Q: The target is integrase, with this sequence: MGKVVTFRTTARRDESWAVVAFTGRGTRIASIYPTRAAAEADCEWRNRQVAAYRNFLERNEIAIPRHTIRPYRRADLPRAWRPLPALGFLHGQC

The starting minibinder has this sequence: SVDEELEALDEFLERVLEDEISEEDQIQFLSFLDIFSEEFKKMSKKERRELIKKFRKMVRKFRREIKKYGSENSFILKNFFLVLKVFLKILS

The predicted pose of the binder on its target:
Amino acid sequence: MGKVVTFRTTARRDESWAVVAFTGRGTRIASIYPTRAAAEADCEWRNRQVAAYRNFLERNEIAIPRHTIRPYRRADLPRAWRPLPALGFLHGQC
Amino acid sequence: SVDEELEALDEFLERVLEDEISEEDQIQFLSFLDIFSEEFKKMSKKERRELIKKFRKMVRKFRREIKKYGSENSFILKNFFLVLKVFLKILS
């Protein structure tokens, strides 16, 4: 059963725009951009990439993430954080 | 034959390291995996072990080539590699 997550539609001065991956068990910051438009474009691209692999993922019972955007402070990123590929959630499946 | 398909996949992976990766390339990549899945079902236990061995070698080669050519930041190439690793685990 899905939960609706409500995000702010504007970024504060010290915030950028993050693309967030939802995997059903949690969230991960996949990428971050200075503009909303860049984050929206990447989010759409990531969802298309995941869709291209849908049959492979479903056949192998791998949960399919969805991506959305939200304002996010770059300073809040973990020290070791790196951008994730669209299928970066597969790291835990290996 | 399955050996010809594996050689074709290896050549495909070498090409995508050097070239821009298109949507058609992603479709072709998944088509290879479908072919191997179907052929794997028809194989004897001995044939399966030999295919897994060859497939593992190819995946290791691809990982080295991604690192060597500085393509490790290409998210599409990382998608291919992650899918290959998962596929190898499923076959094993």

A: All structures and binding outcomes here are computed predictions, not measurements.

Q: What does N to L at position 79 of the binder do?

A: It is predicted to be strongly deleterious, so the starting design remains the reference. N79, in helix 4, lies against target L87 and hydrogen bonds to its backbone. Leucine's side chain cannot make that bond, which may contribute, but the variant has no reliable bound structure to confirm the cause.

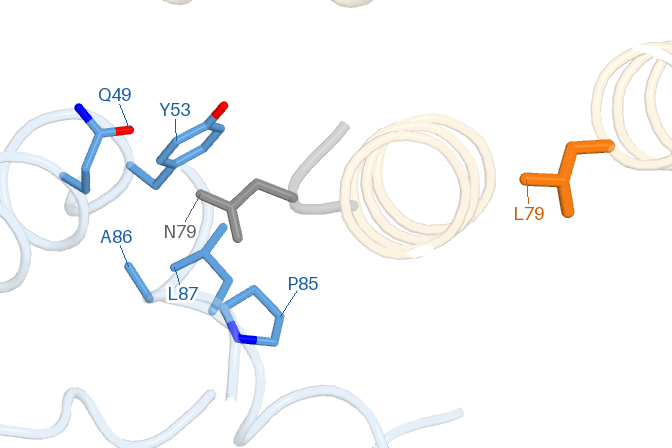
N to L at position 79, overlaid on the reference pose, with the old side chain gray, the new one orange, and target residues, including Q49, Y53 and L87, blue. Throughout, dashed lines are the polar contacts of just the one model drawn; the discussion ignores those that don't recur across predictions.

Q: And L to F at position 30?

A: The variant is predicted to bind far worse and is dropped. L30, in helix 2, rests against target Y53. With phenylalanine, the model cannot place the binder with confidence, perhaps because the larger, rigid ring crowds that tyrosine.

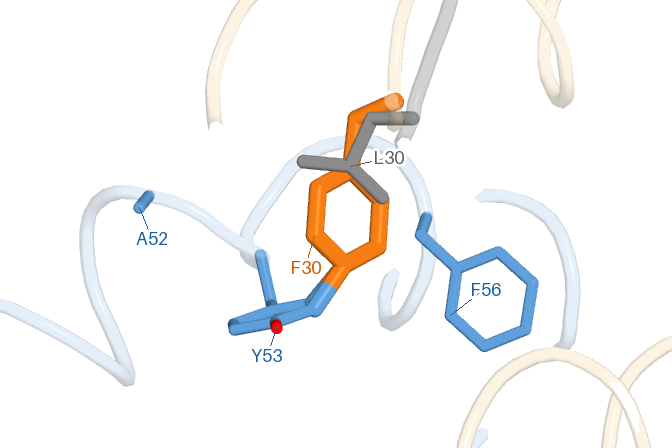
L to F at position 30, with target A52, Y53 and F56.

Q: How does D to E at position 34 fare?

A: It is predicted to be neutral, and D34 stays. Either acid forms a salt bridge from helix 2 to target R59. The arginine is long and flexible, so it can presumably accommodate a partner one carbon longer.

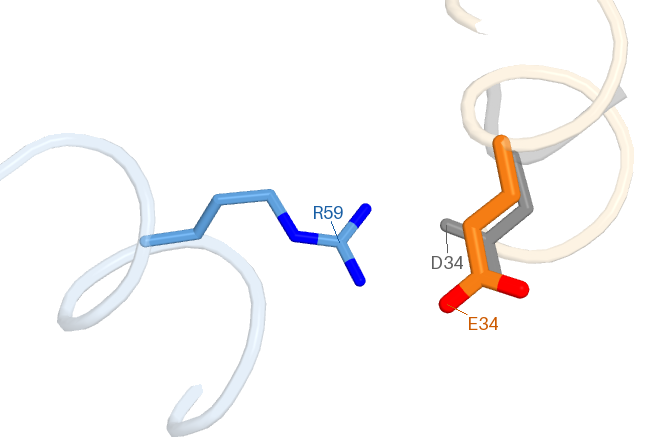
D to E at position 34, beside target R59.

Q: What about F to Y at position 80?

A: Predicted binding is about the same, so the reference keeps F80. This helix 4 residue only grazes target Y53. Tyrosine makes fuller contact there, but with no evident benefit.

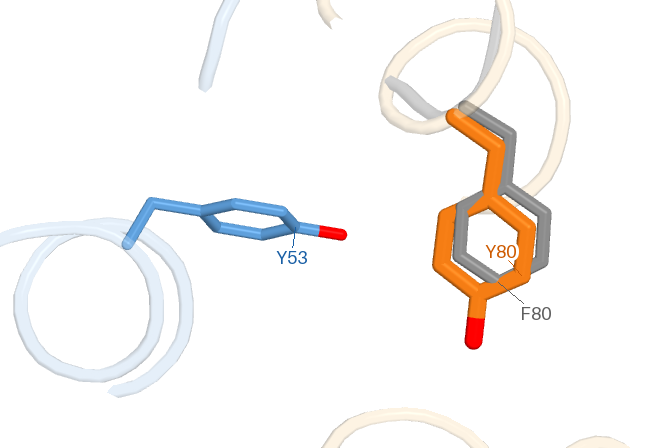
F to Y at position 80, near target Y53.

Q: What comes of I to V at position 90?

A: The model shows neither gain nor loss, and I90 is retained. Both side chains, late in helix 4, lean on target N60, so isoleucine's extra carbon appears dispensable.

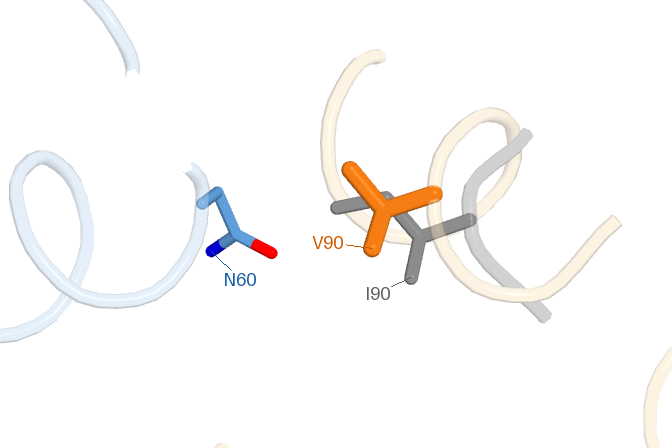
I to V at position 90, with target N60.

Q: And F to A at position 87?

A: The predicted effect is neutral, leaving the reference unchanged. F87, in helix 4, sits against target F56, which alanine hardly reaches. Since a whole ring can go without a clear cost, it probably adds little net benefit here.

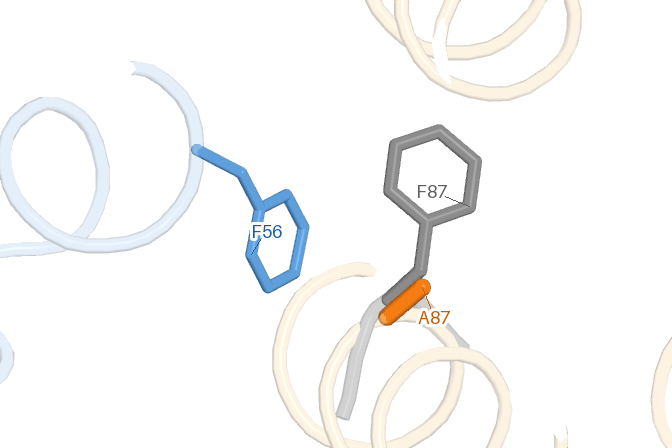
F to A at position 87, next to target F56.

Q: What happens with L to N at position 82?

A: By the model, this variant is less likely to bind, and it is set aside. L82, in helix 4, nestles among target L87, L90 and H91. Asparagine yields no dependable pose. A plausible reason is that its amide would give up water to sit in a largely nonpolar patch.

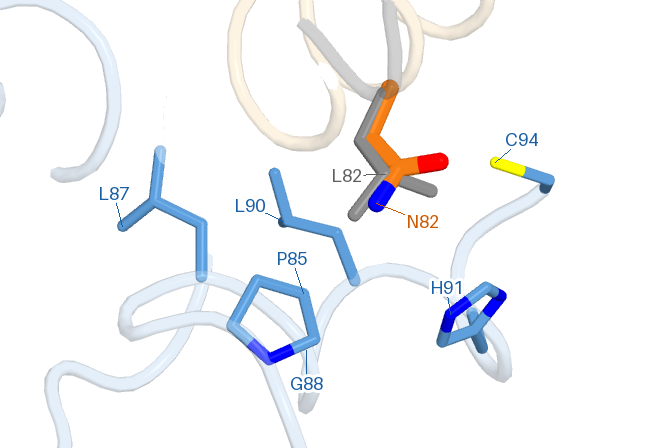
L to N at position 82, overlaid on the reference pose, with target L87, L90 and H91.

Q: How about F to R at position 75?

A: That brings a large predicted gain, and the variant becomes the reference. F75, in helix 4, lies along target loop residues P83, L84 and P85. Arginine instead forms a salt bridge with D42 and rests on W45, both in a target helix. Its charged tip suits the acid and its long side chain can lie along the indole ring, which likely explains the gain. Binder N79 also loses its hydrogen bond to the target L87 backbone, so that bond is apparently not essential in this setting.

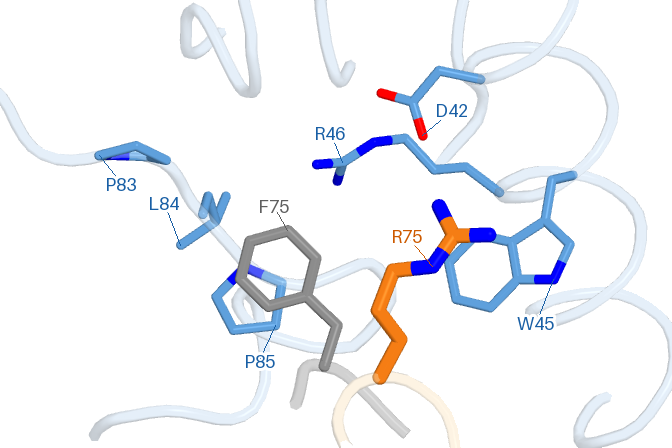
F to R at position 75, with target D42, W45 and P83 to P85.

Q: With R75 in place, what does V to F at position 86 do?

A: It is predicted to be beneficial and joins R75 in the reference. Valine, in helix 4, touches target F56, L90 and Q93. Phenylalanine keeps F56 and L90, gives up Q93, and reaches target N60, I62 and C94. The ring seems to fill a mostly hydrophobic space that valine leaves partly open.

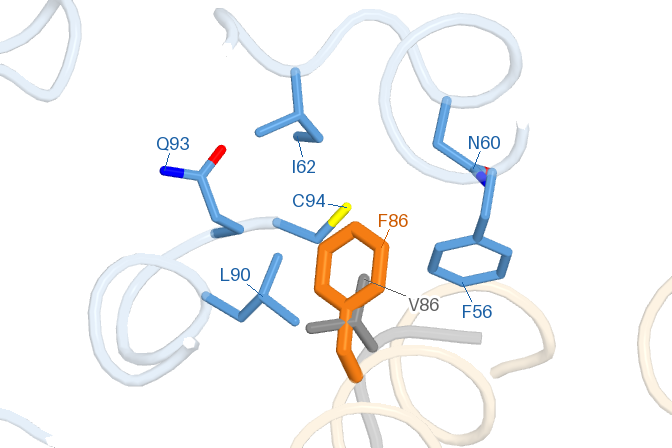
V to F at position 86, among target F56, N60, I62, L90 and C94.

Q: And F to Q at position 86?

A: The predicted effect is negative, so F86 stays. Glutamine still meets target F56, I62 and L90 but loses N60 and C94, and a polar amide is probably a poorer match for these surroundings. Binder N79 regains its bond to the target L87 backbone, which does not make up the difference.

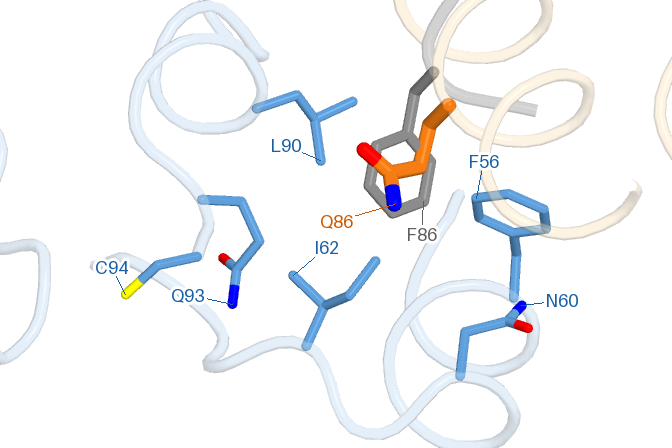
F to Q at position 86, with target F56, N60, I62, L90 and C94.

Q: What is the result of K to R at position 89?

A: A large predicted loss, and the mutation is discarded. K89, in helix 4, contacts C94 at the end of the target chain, while the arginine variant has no trustworthy placement. The charge is unchanged, and the contacts do not explain so large an effect.

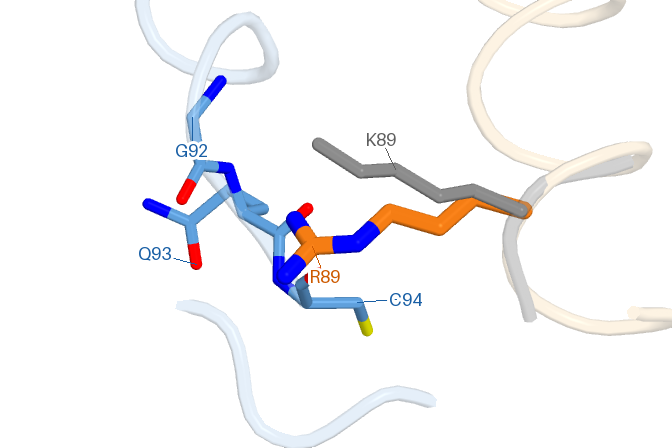
K to R at position 89, overlaid on the reference pose, with target G92, Q93 and C94.

Q: What about E to D at position 14?

A: The variant is predicted to bind about as well as the reference, which keeps E14. Neither acid makes lasting contact with the target from this helix 1 position, consistent with the lack of change.

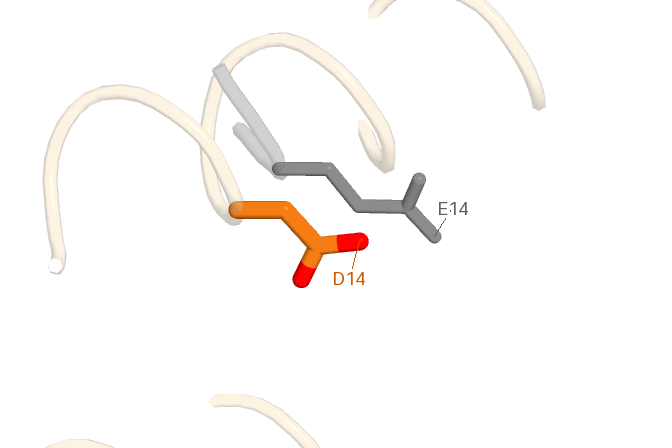
E to D at position 14, with no target residue near enough to draw.

Q: How does F to Y at position 86 compare?

A: It is predicted to be neutral and is not adopted. Tyrosine touches the same target residues as phenylalanine: F56, N60, I62, L90 and C94. The shared ring appears to do the work, with the hydroxyl simply tolerated.

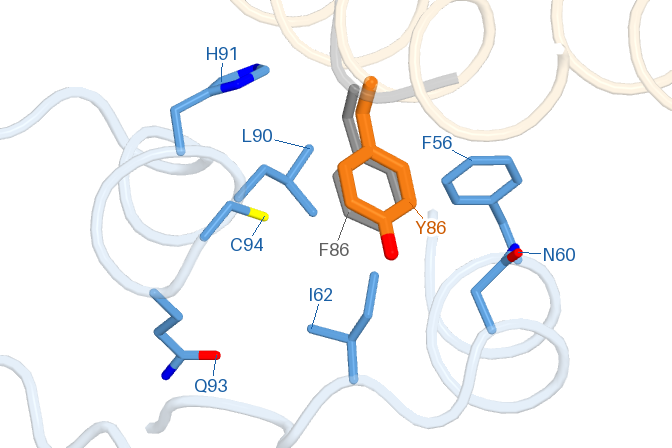
F to Y at position 86, beside target F56, N60, I62, L90 and C94.

Q: And F to M at position 86?

A: This variant is predicted to bind worse, so phenylalanine remains. Methionine holds on to target F56, I62, L90 and C94 but misses N60. Hydrophobicity alone therefore seems insufficient. Valine, glutamine and methionine all lack the N60 contact that both aromatic residues make, suggesting that a broad, flat ring spans this site better.

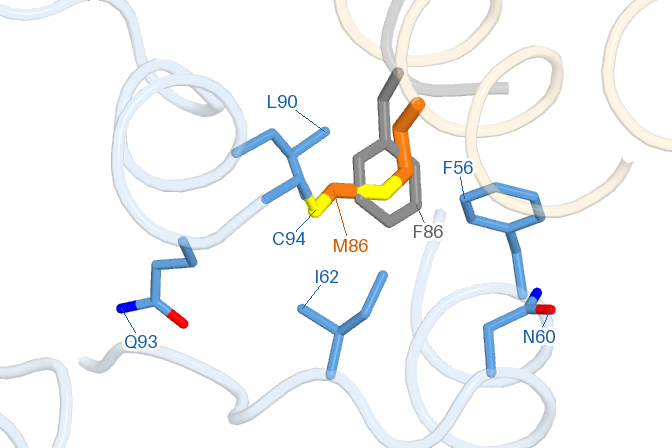
F to M at position 86, among target F56, N60, I62, L90 and C94.

Q: What does F to I at position 87 do?

A: The predicted effect is positive, and the reference now carries R75, F86 and I87. Isoleucine contacts target F56, as phenylalanine does. The new contacts arise in helix 2, where binder L30 meets target A52, binder L33 meets target Y53, and binder S37 meets target R59. A more compact side chain may let that helix settle closer. Alanine, neutral in the starting design, also frees space, but perhaps offsets that by nearly losing touch with target F56.

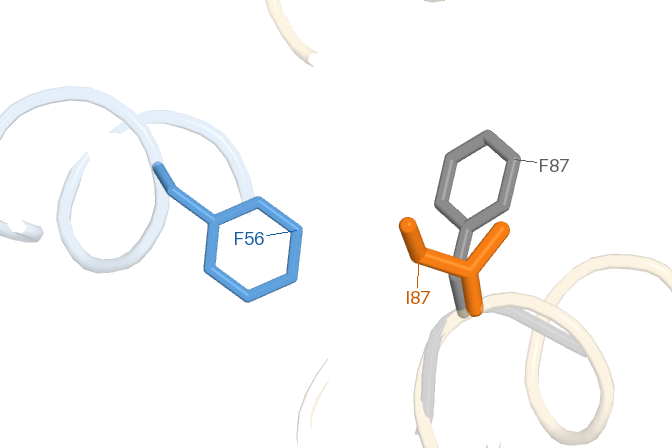
F to I at position 87, with target F56.

Q: What happens with F to K at position 80?

A: The model makes this variant far less likely to bind, and F80 is kept. Although phenylalanine only brushes target Y53, lysine leaves no well-defined complex. Given that tyrosine is tolerated in the starting design, a ring here may support the binder's own fold, or a charge may be hard to bury. The slight target contact does not settle it.

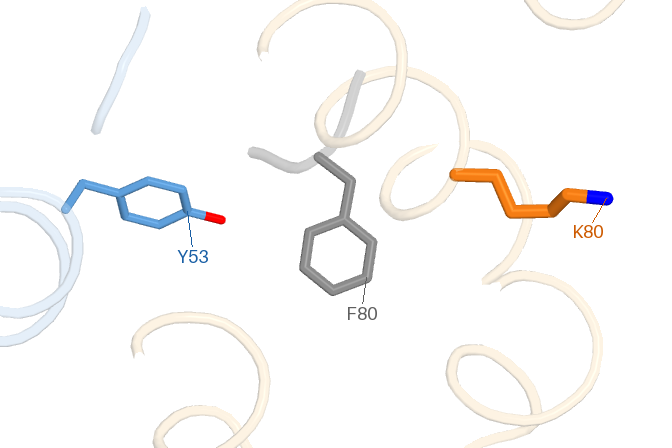
F to K at position 80, overlaid on the reference pose, near target Y53.

Q: And Q to I at position 26?

A: It is predicted to be strongly deleterious and is not carried forward. Q26, in helix 2, hydrogen bonds to target Q49. Isoleucine cannot, and lies against target Y53 instead. Meanwhile binder F29 and L33 lose contact with that tyrosine, and binder L30 loses target A52. The hydrogen bond may help align the helix so that its hydrophobic residues meet the target.

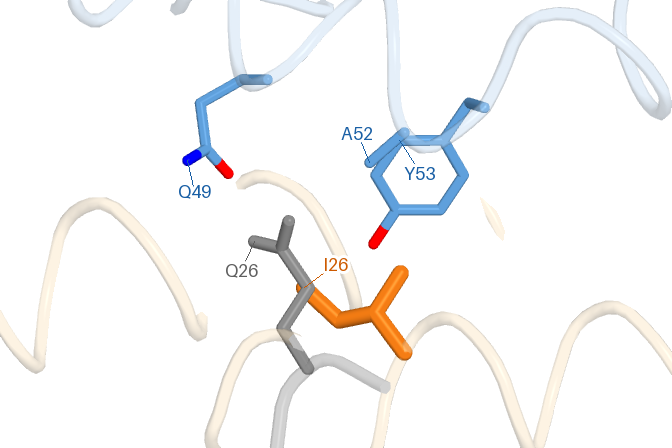
Q to I at position 26, with target Q49, A52 and Y53.

Q: Which design comes out best overall?

A: The one combining F to R at position 75, V to F at position 86 and F to I at position 87. It is predicted to bind far better than the starting design, and its interface is modelled with confidence.

Its sequence is: SVDEELEALDEFLERVLEDEISEEDQIQFLSFLDIFSEEFKKMSKKERRELIKKFRKMVRKFRREIKKYGSENSRILKNFFLVLKFILKILS

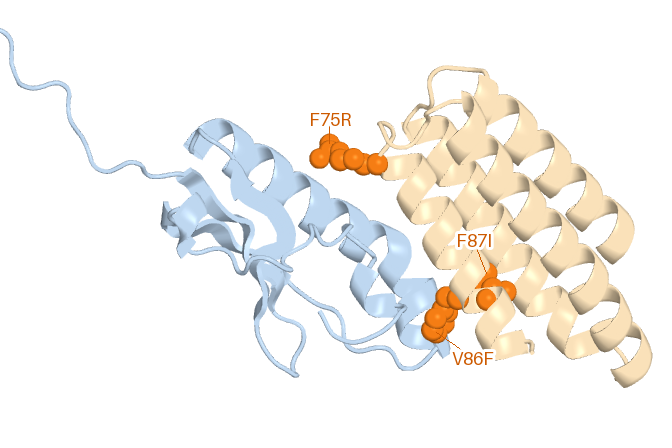
The whole final complex, with the target pale blue, the binder pale orange, and the changed side chains R75, F86 and I87 as orange spheres.

Q: What does this target want from a binder?

A: The predictions favor a hydrophobic center flanked by polar partners, presented by binder helices 2 and 4. On helix 4, they favor arginine at 75 for target D42 and W45, leucine at 82 against the target loop around L87 and H91, an aromatic ring at 86 spanning target F56, N60, I62 and L90, and a medium-sized branched residue, isoleucine, at 87 beside target F56. Asparagine is preferred to leucine at 79, and in the final design it hydrogen bonds to target Q49.

On helix 2, they favor glutamine at 26, also bonded to target Q49, and accept either acid at 34 opposite target R59. Between these, binder F29, L30 and L33 cover target A52, Y53 and F56, though positions 29 and 33 are not tested by mutation.

The predictions argue against replacing the amides at 26 and 79 with aliphatic side chains, enlarging 30 to phenylalanine, putting a polar amide at 82, or giving up the ring at 86. They also disfavor lysine at 80 and arginine at 89, so even a position with little target contact can be sensitive to change.